# Mutating a minibinder against a YbaB/EbfC nucleoid-associated protein

The binder covers a surface made of a glycine-rich loop, nearby phenylalanines and a helix bearing both leucines and acidic side chains. It belongs to a YbaB/EbfC family nucleoid-associated protein from an unclassified Spirochaetota bacterium. All structures and effects here come from comparing computed models, not from measurement.

Target sequence: MKMNPLDLLKNLNIEELKKKSDEMVSRLKEITVTGEAGSGFVKVTINGEFTIISIEYEDNDFIRNDIPTFRDLIILAQNDAVAKMRQEIQRKFSTNLIPGLF

Starting binder, 81 residues: SERERVEELIRRFSENSADPALRELARELLRLLRRRGRRNPVAARVARRLFRWAAVRLQTGEVPPSVRRILRRAVEIVRDS

A model of the two together, with the target as the first chain:
């Protein structure tokens, strides 16, 4: 079954959209931000795809002896990183491109 | 409740600590927990645990710089949440 001309045009539009999407994903992977909790107790670094790259923390007696609080600090730092990344993406890509994508 | 007990401890420090800086940090923390604590329960829980950790060490008569830093960080965690 051959595609009609409208289907061919849709396929061309899909291919262009895929190229623009791949370019955006490539640019997003290059953006990083670092979120913090407790003025640096825990720092989480993510990229523009929101992939966690690293988790850094102060090695101190408090962290060693209160795992639930350490876990909660990581959550707070990640949430801070997400908020910072959303702002950075808006700054680099303009609010008119894909609002609310992240 | 544990939350209520820790918040009462914070209130006592805000009124009774001999160190004016610690009184001010405790006062600010209590204010923030009551205004913002329900909005971000993870931040509130962490800040209360940090305060309790610090308060135990202050009651033993030692005030290392790391304890003051933890109290300031507890305030910042709720303020920034």
């Amino acid at each position: 079954m051959k595609m009609n001309p409208l289907d061919l045009l849709k396929n061309l539009n899909i291919e262009e959209l895929k190229k623009k999407s791949d370019e955006m994903v490539s640019r997003l992977k290059e953006i990083t931000v670092t979120g913090e909790a407790g003025s640096g107790f825990v720092k989480v670094t993510i990229n523009g795809e929101f992939t966690i790259i690293s988790i850094e923390y102060e090695d101190n007696d408090f962290i060693r002896n209160d795992i639930p609080t350490f876990r909660d600090l990581i959550i707070l730092a990640q949430n801070d990183a997400v908020a910072k990344m959303r702002q950075e993406i808006q700054r680099k890509f303009s609010t008119n491109l894909i609002p609310g994508l992240f | 409740s544990e939350r209520e007990r820790v918040e009462e401890l914070i209130r006592r420090f805000s009124e009774n600590s001999a160190d004016p800086a610690l009184r001010e940090l405790a006062r600010e923390l209590l204010r923030l927990l009551r205004r913002r604590g329900r909005r971000n329960p993870v931040a509130a829980r962490v800040a209360r645990r940090l305060f309790r950790w610090a308060a135990v060490r202050l009651q033993t008569g030692e005030v290392p710089p790391s304890v003051r830093r933890i109290l300031r960080r507890a305030v910042e965690i709720v303020r920034d949440s």

Mutations are always in the binder. Each design is made from and compared with the incumbent, the best design so far.

## Arg73 to Ser

Arg73, in helix 4, lies against the target's Gly38 and Phe41, hydrogen-bonds to the Gly38 backbone and forms a salt bridge with Glu58. With serine here, is predicted binding up, down or flat?

Up, and this becomes the incumbent. Ser73 gives up the salt bridge but keeps touching Gly38 and Phe41, and hydrogen-bonds to the target's Ser39. The binder's Arg69 now reaches the same loop. A short side chain probably fits better here.

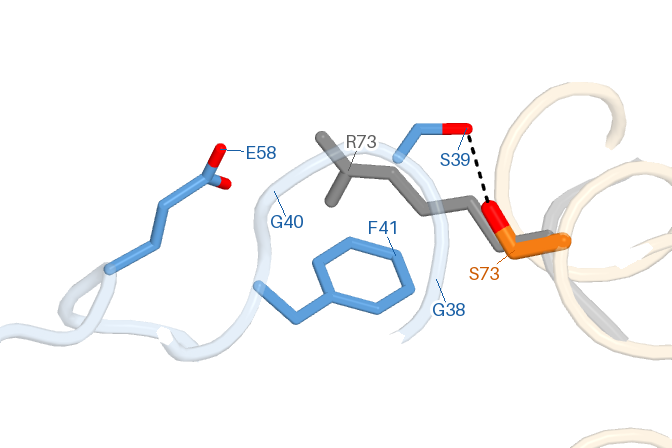
Arg73 to Ser beside the target's Gly38, Ser39, Phe41 and Glu58, with the old side chain gray, the new one orange and target residues blue. Only one of the repeated predictions is pictured each time, with dashes for its possible hydrogen bonds; only those that persist from model to model count as bonds in the text.

## Arg34 to Glu, Ile70 to Phe, Asp80 to Glu

Ile70 rests on the target's Phe62, while Arg34 and Asp80 make no steady contact. Would these mutations be expected to raise or lower binding?

Lower it, most likely. Phe70 touches the target's Phe41 and Phe62, but the binder's Trp53 loses the target's Asp61. Neither glutamate engages the target. The ring's bulk is a possible cause.

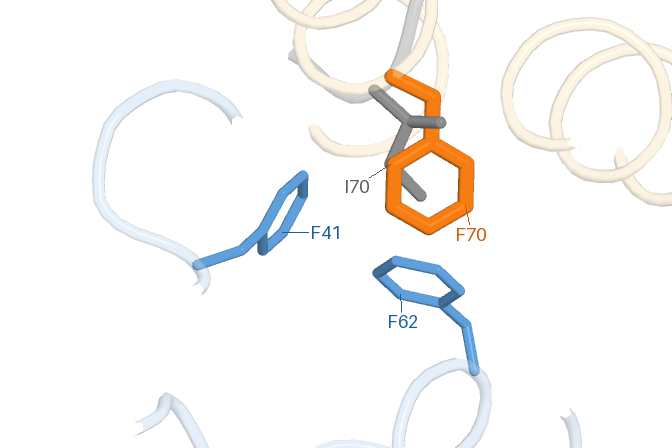
Ile70 to Phe with the target's Phe41 and Phe62.

## Val42 to Ala

Val42, in helix 3, sits against the target's Asp72, Ile75 and Leu76. Does alanine make a stronger or weaker predicted binder?

Much weaker. Ala42 only grazes Asp72 and appears too short to cover the hydrophobic Ile75 and Leu76.

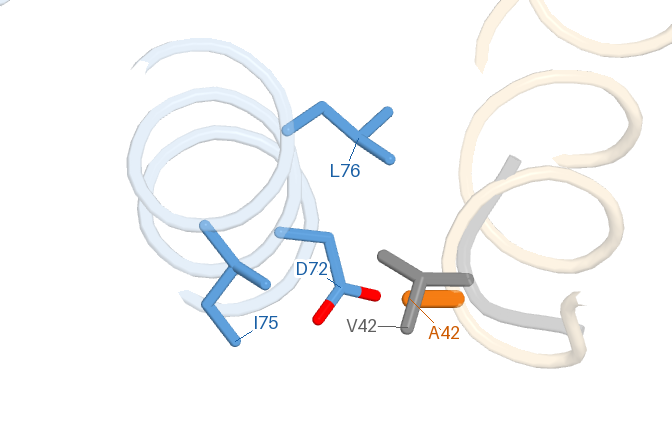
Val42 to Ala with the target's Asp72, Ile75 and Leu76.

## Ile70 to Phe

Here only Ile70, which touches the target's Phe62, changes. Up, down or flat for predicted binding?

Down. Phe70 meets the target's Phe41 in place of Phe62, and the binder's Trp53 again loses Asp61. This mutation is enough to do harm, perhaps because the rigid ring shifts the surrounding packing.

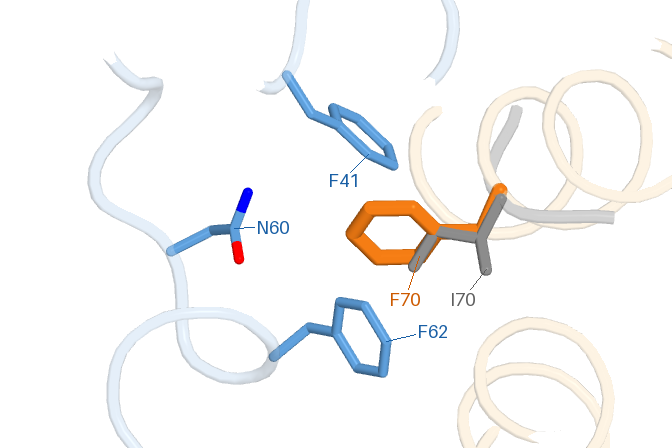
Ile70 to Phe with the target's Phe41, Asn60 and Phe62.

## Ala43 to Ile, Arg57 to Ile, Ile70 to Val

Ala43 brushes the target's Leu76, Ile70 meets its Phe62, and Arg57 has no steady partner. Should this combination raise or lower modelled binding?

Lower it sharply, most likely. The binder can no longer be placed reliably. Crowding at position 43 or lost bulk at 70 could contribute.

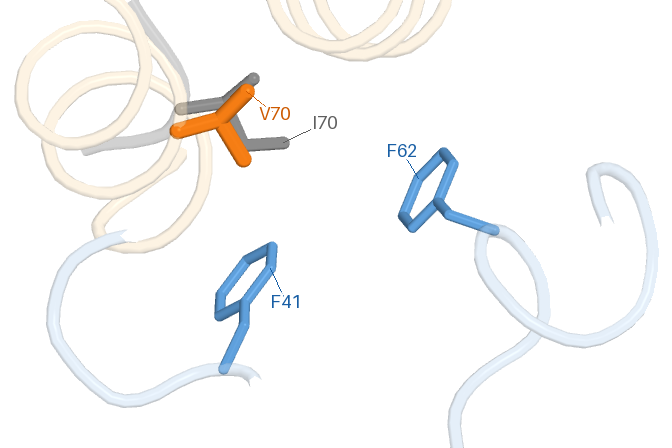
Ile70 to Val with the target's Phe41 and Phe62.

## Val46 to Thr, Ser73 to Val

Val46 touches the target's Asp72, Leu73 and Leu76. The binder's Ser73 touches the target's Gly38 and Phe41 and hydrogen-bonds to Ser39. Would you predict a stronger or weaker binder?

Weaker. Both new residues keep the same packing partners, but Val73 has no hydroxyl to bond with Ser39. That loss, or threonine's polarity beside leucines, may matter in this combination.

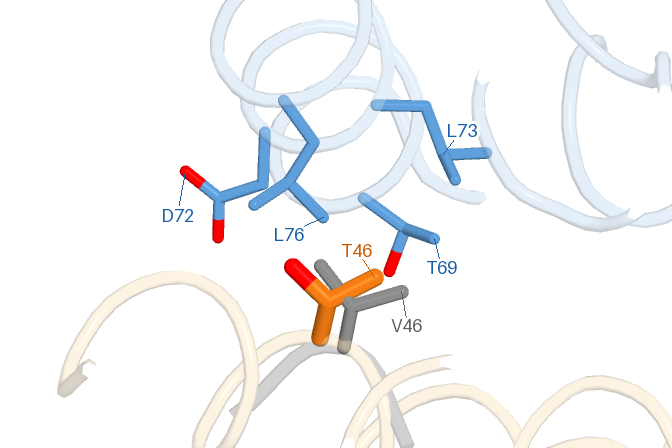
Val46 to Thr with the target's Thr69, Asp72, Leu73 and Leu76.

## Arg45 to Lys, Trp53 to Phe

Arg45 forms a salt bridge with the target's Asp72, close to the like charge of its Arg71. Trp53 lies on the target's Asp61 and Phe62. Is predicted binding up, down or flat?

Down. Both replacements keep the same partners, so the contacts do not explain the drop.

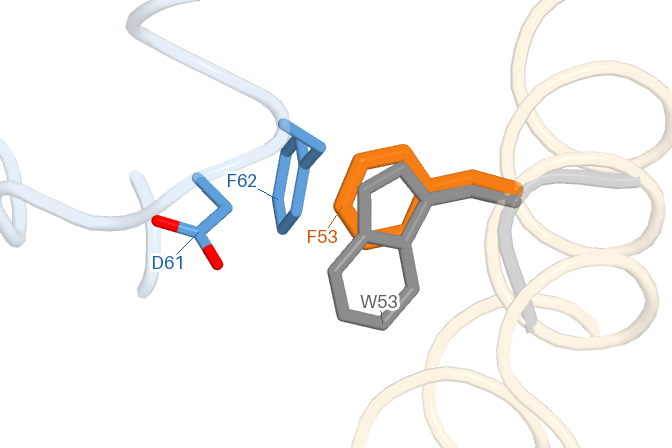
Trp53 to Phe with the target's Asp61 and Phe62.

## Val42 to Leu, Val46 to Thr

Both valines touch the target's Asp72 and Leu76, with Val42 also reaching its Ile75 and Val46 its Leu73. Would this pair be expected to raise or lower binding?

Raise it, most likely, and both mutations join the incumbent. Their partners are unchanged, while the binder's Trp53 gains a hydrogen bond to the target's Asp66 and its Ile77 reaches the target's Leu76. Leucine may fill the hydrophobic patch better, though neither mutation is tested alone.

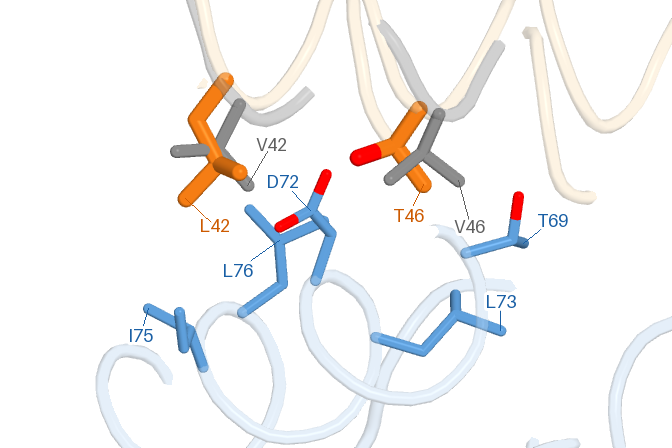
Val42 to Leu and Val46 to Thr with the target's Asp72, Leu73, Ile75 and Leu76.

## Arg45 to Ser, Ile70 to Ser

Arg45 pairs with the target's Asp72, and Ile70 now touches its Phe41 and Phe62. Do the serines give a stronger or weaker predicted binder?

Far weaker, with no dependable bound arrangement. Removing a positive charge and a hydrophobic contact together probably costs too much.

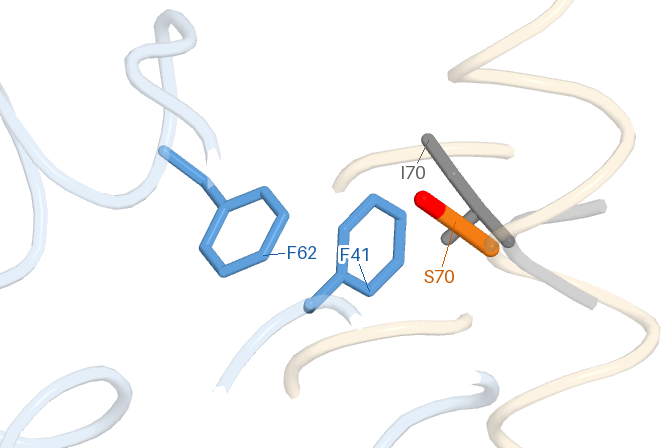
Ile70 to Ser with the target's Phe41 and Phe62.

## Arg45 to Glu, Arg49 to Ala, Leu50 to Phe

Both arginines form salt bridges with the target's Asp72, and Arg49 also touches its Thr69. Leu50 rests on the target's Phe62. Does modelled binding go up, go down or stay flat?

Far down, and the binder's position becomes uncertain. An acid replacing the positive charges near Asp72 plausibly repels it, and Phe50 may add crowding.

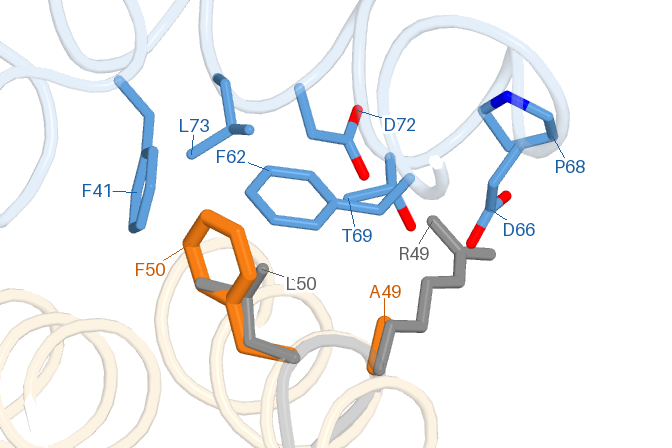
Arg49 to Ala and Leu50 to Phe, laid onto the incumbent's pose, with the target's Phe62, Thr69 and Asp72.

## Trp53 to Ile, Ile70 to Phe, Ser73 to Arg

Trp53 touches the target's Asp61 and Phe62 and hydrogen-bonds to Asp66. Ile70 meets the target's Phe41 and Phe62, and Ser73 bonds to its Ser39 backbone. Would you expect these mutations to raise or lower binding?

Lower it greatly, most likely. Ile53 loses Asp61 and the hydrogen bond, while Phe70 keeps both aromatic partners. Arg73 regains the target's Glu58, but the binder's Arg69 loses Ser39 and Phe41. Arg73 and Phe70 each fared worse earlier, so the costs may add up.

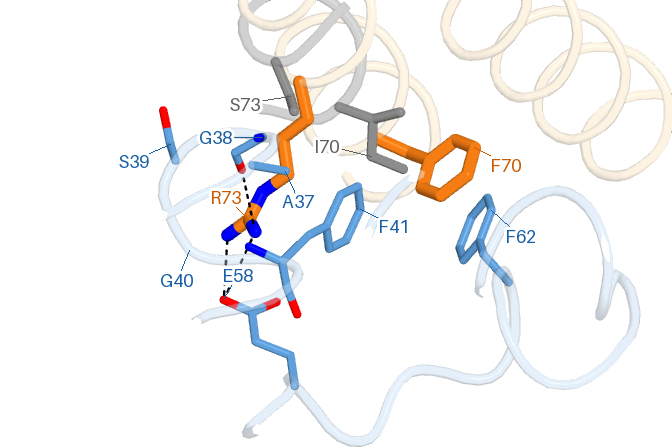
Ser73 to Arg and Ile70 to Phe with the target's Gly38, Ser39, Phe41, Glu58 and Phe62.

## Arg45 to Lys, Leu71 to Ala, Ser73 to Val

Arg45 pairs with the target's Asp72 near its Arg71, Ser73 bonds to the target's Ser39 backbone, and the binder's Leu71 makes no steady contact. Is the predicted binder stronger or weaker?

Stronger, and all three mutations are carried forward. Lys45 keeps the salt bridge while clearing Arg71, and Val73 rests on the target's Gly38 and Phe41. Ala71 makes no steady contact, but the binder's Leu50 gains the target's Thr69 and Leu73. Lys45 and Val73 each appeared in a losing design, so their value seems to depend on context.

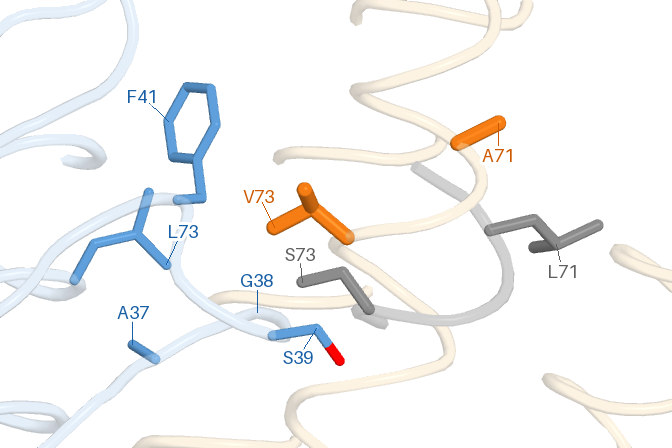
Ser73 to Val and Leu71 to Ala with the target's Gly38, Ser39 and Phe41.

## Leu42 to Ile, Arg49 to Ile, Arg69 to Lys

Leu42 covers the target's Asp72, Ile75 and Leu76, and Arg49 now only skims its Thr69 and Asp72. Arg69 bonds to the target's Gly38 and Ser39 backbone and pairs with Glu58. Up, down or flat in the prediction?

Far down, with no trustworthy placement. Lysine may be unable to reproduce arginine's spread of hydrogen bonds, but either isoleucine could also be responsible.

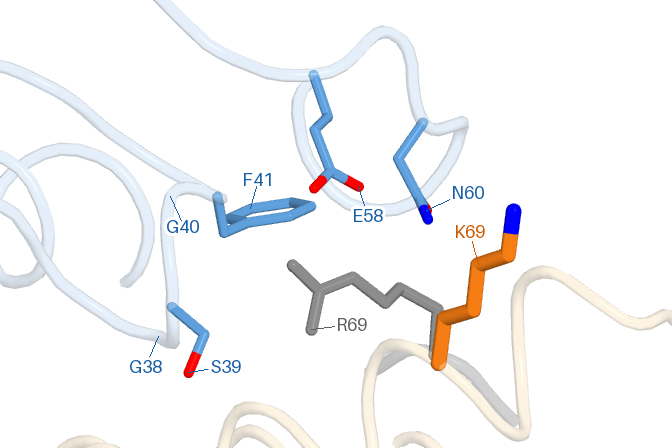
Arg69 to Lys, laid onto the incumbent's pose, with the target's Gly38, Ser39 and Glu58.

## Asn40 to His, Arg49 to Trp

Asn40, in a binder loop, grazes the target's Leu76, and Arg49 lightly touches its Thr69 and Asp72. Should these mutations raise or lower predicted binding?

Lower it steeply, most likely, and the model is unsure where the binder sits. Such light contacts explain little, though tryptophan may be too bulky.

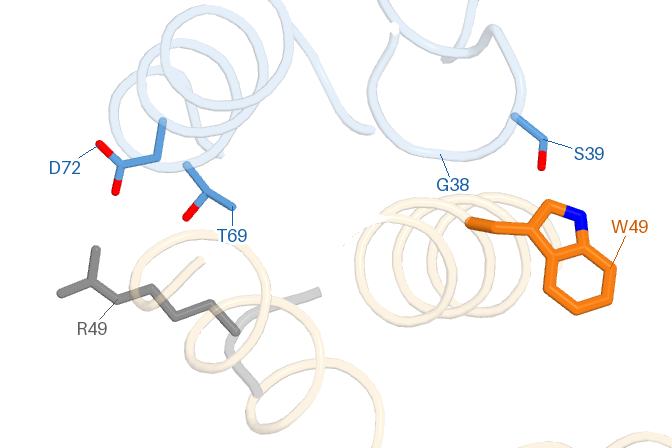
Arg49 to Trp, laid onto the incumbent's pose, with the target's Thr69 and Asp72.

## Ile77 to Val

Ile77 nestles against the target's Ala37, Leu73 and Leu76. Would you call the valine version a stronger or weaker predicted binder?

Neither; it is comparable, and the incumbent stays. Val77 touches those residues more lightly, and the binder's Arg69 loses its hydrogen bonds to the target's loop. The contacts do not show why this costs so little.

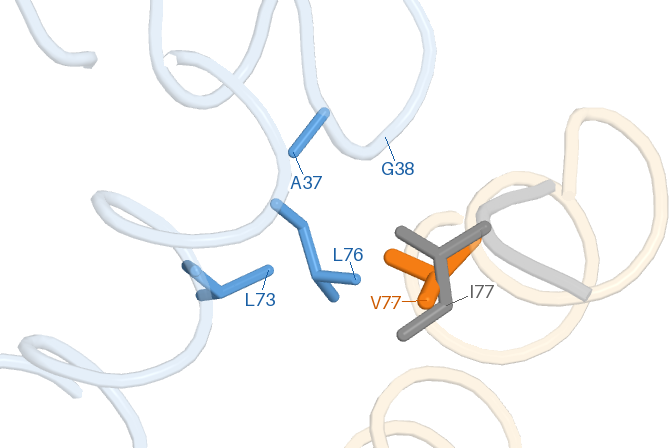
Ile77 to Val with the target's Ala37, Gly38, Leu73 and Leu76.

## Trp53 to Ile, Val73 to Arg

Trp53 now lies on the target's Phe62 and Asn65, and Val73 on its Gly38 and Phe41. Is computed binding up, down or flat?

Far down. Ile53 keeps Phe62, and Arg73 bonds to the target's loop and Glu58, but the binder's Leu50 loses the target's Phe62, Thr69 and Leu73. The new polar contacts apparently cannot repay the disturbed packing.

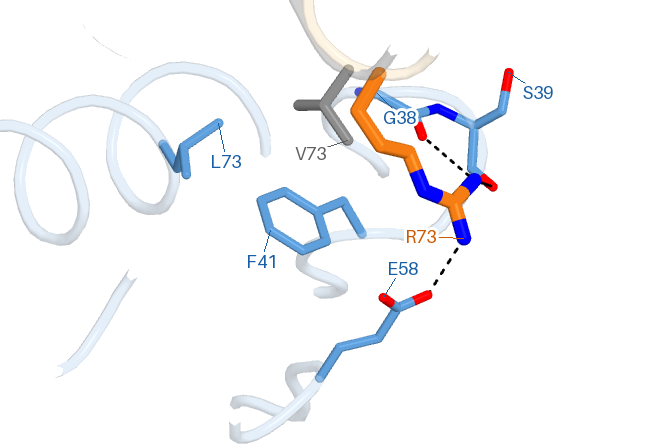
Val73 to Arg with the target's Gly38, Ser39, Phe41 and Glu58.

## What this target wants

The best design carries Leu42, Lys45, Thr46, Ala71 and Val73. It is predicted to bind far better than the start, with a confidently modelled interface.

Final binder: SERERVEELIRRFSENSADPALRELARELLRLLRRRGRRNPLAAKTARRLFRWAAVRLQTGEVPPSVRRIARVAVEIVRDS

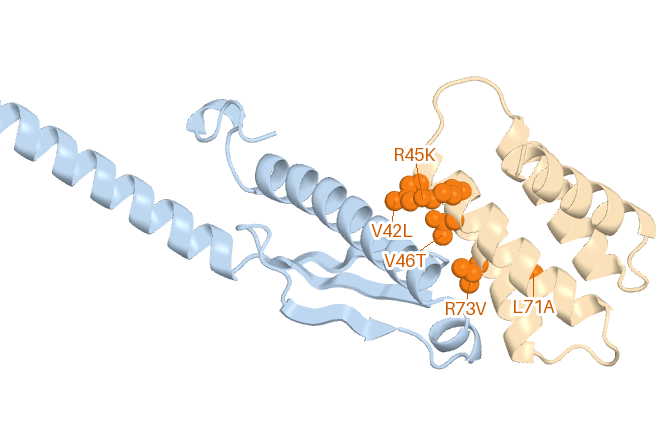
The final complex, with the target pale blue, the binder pale orange and side chains that differ from the start as orange spheres.

Along the target's helix, the predictions favor a substantial hydrophobic residue such as leucine at binder position 42, covering Ile75 and Leu76. They also favor a positive charge at 45 facing the target's Asp72, and threonine or valine at 46. Around the target's Phe62, they favor keeping Leu50, Trp53 and Ile70. At its glycine-rich loop, they favor Arg69 beside a small serine or valine at binder position 73. Position 77 accepts isoleucine or valine.

The predictions argue most directly against alanine at binder position 42, phenylalanine at 70 and arginine at 73, despite its salt bridge. Every design that replaces Trp53 or Arg49, or removes the positive charge at 45, also fares worse, though always with other mutations present.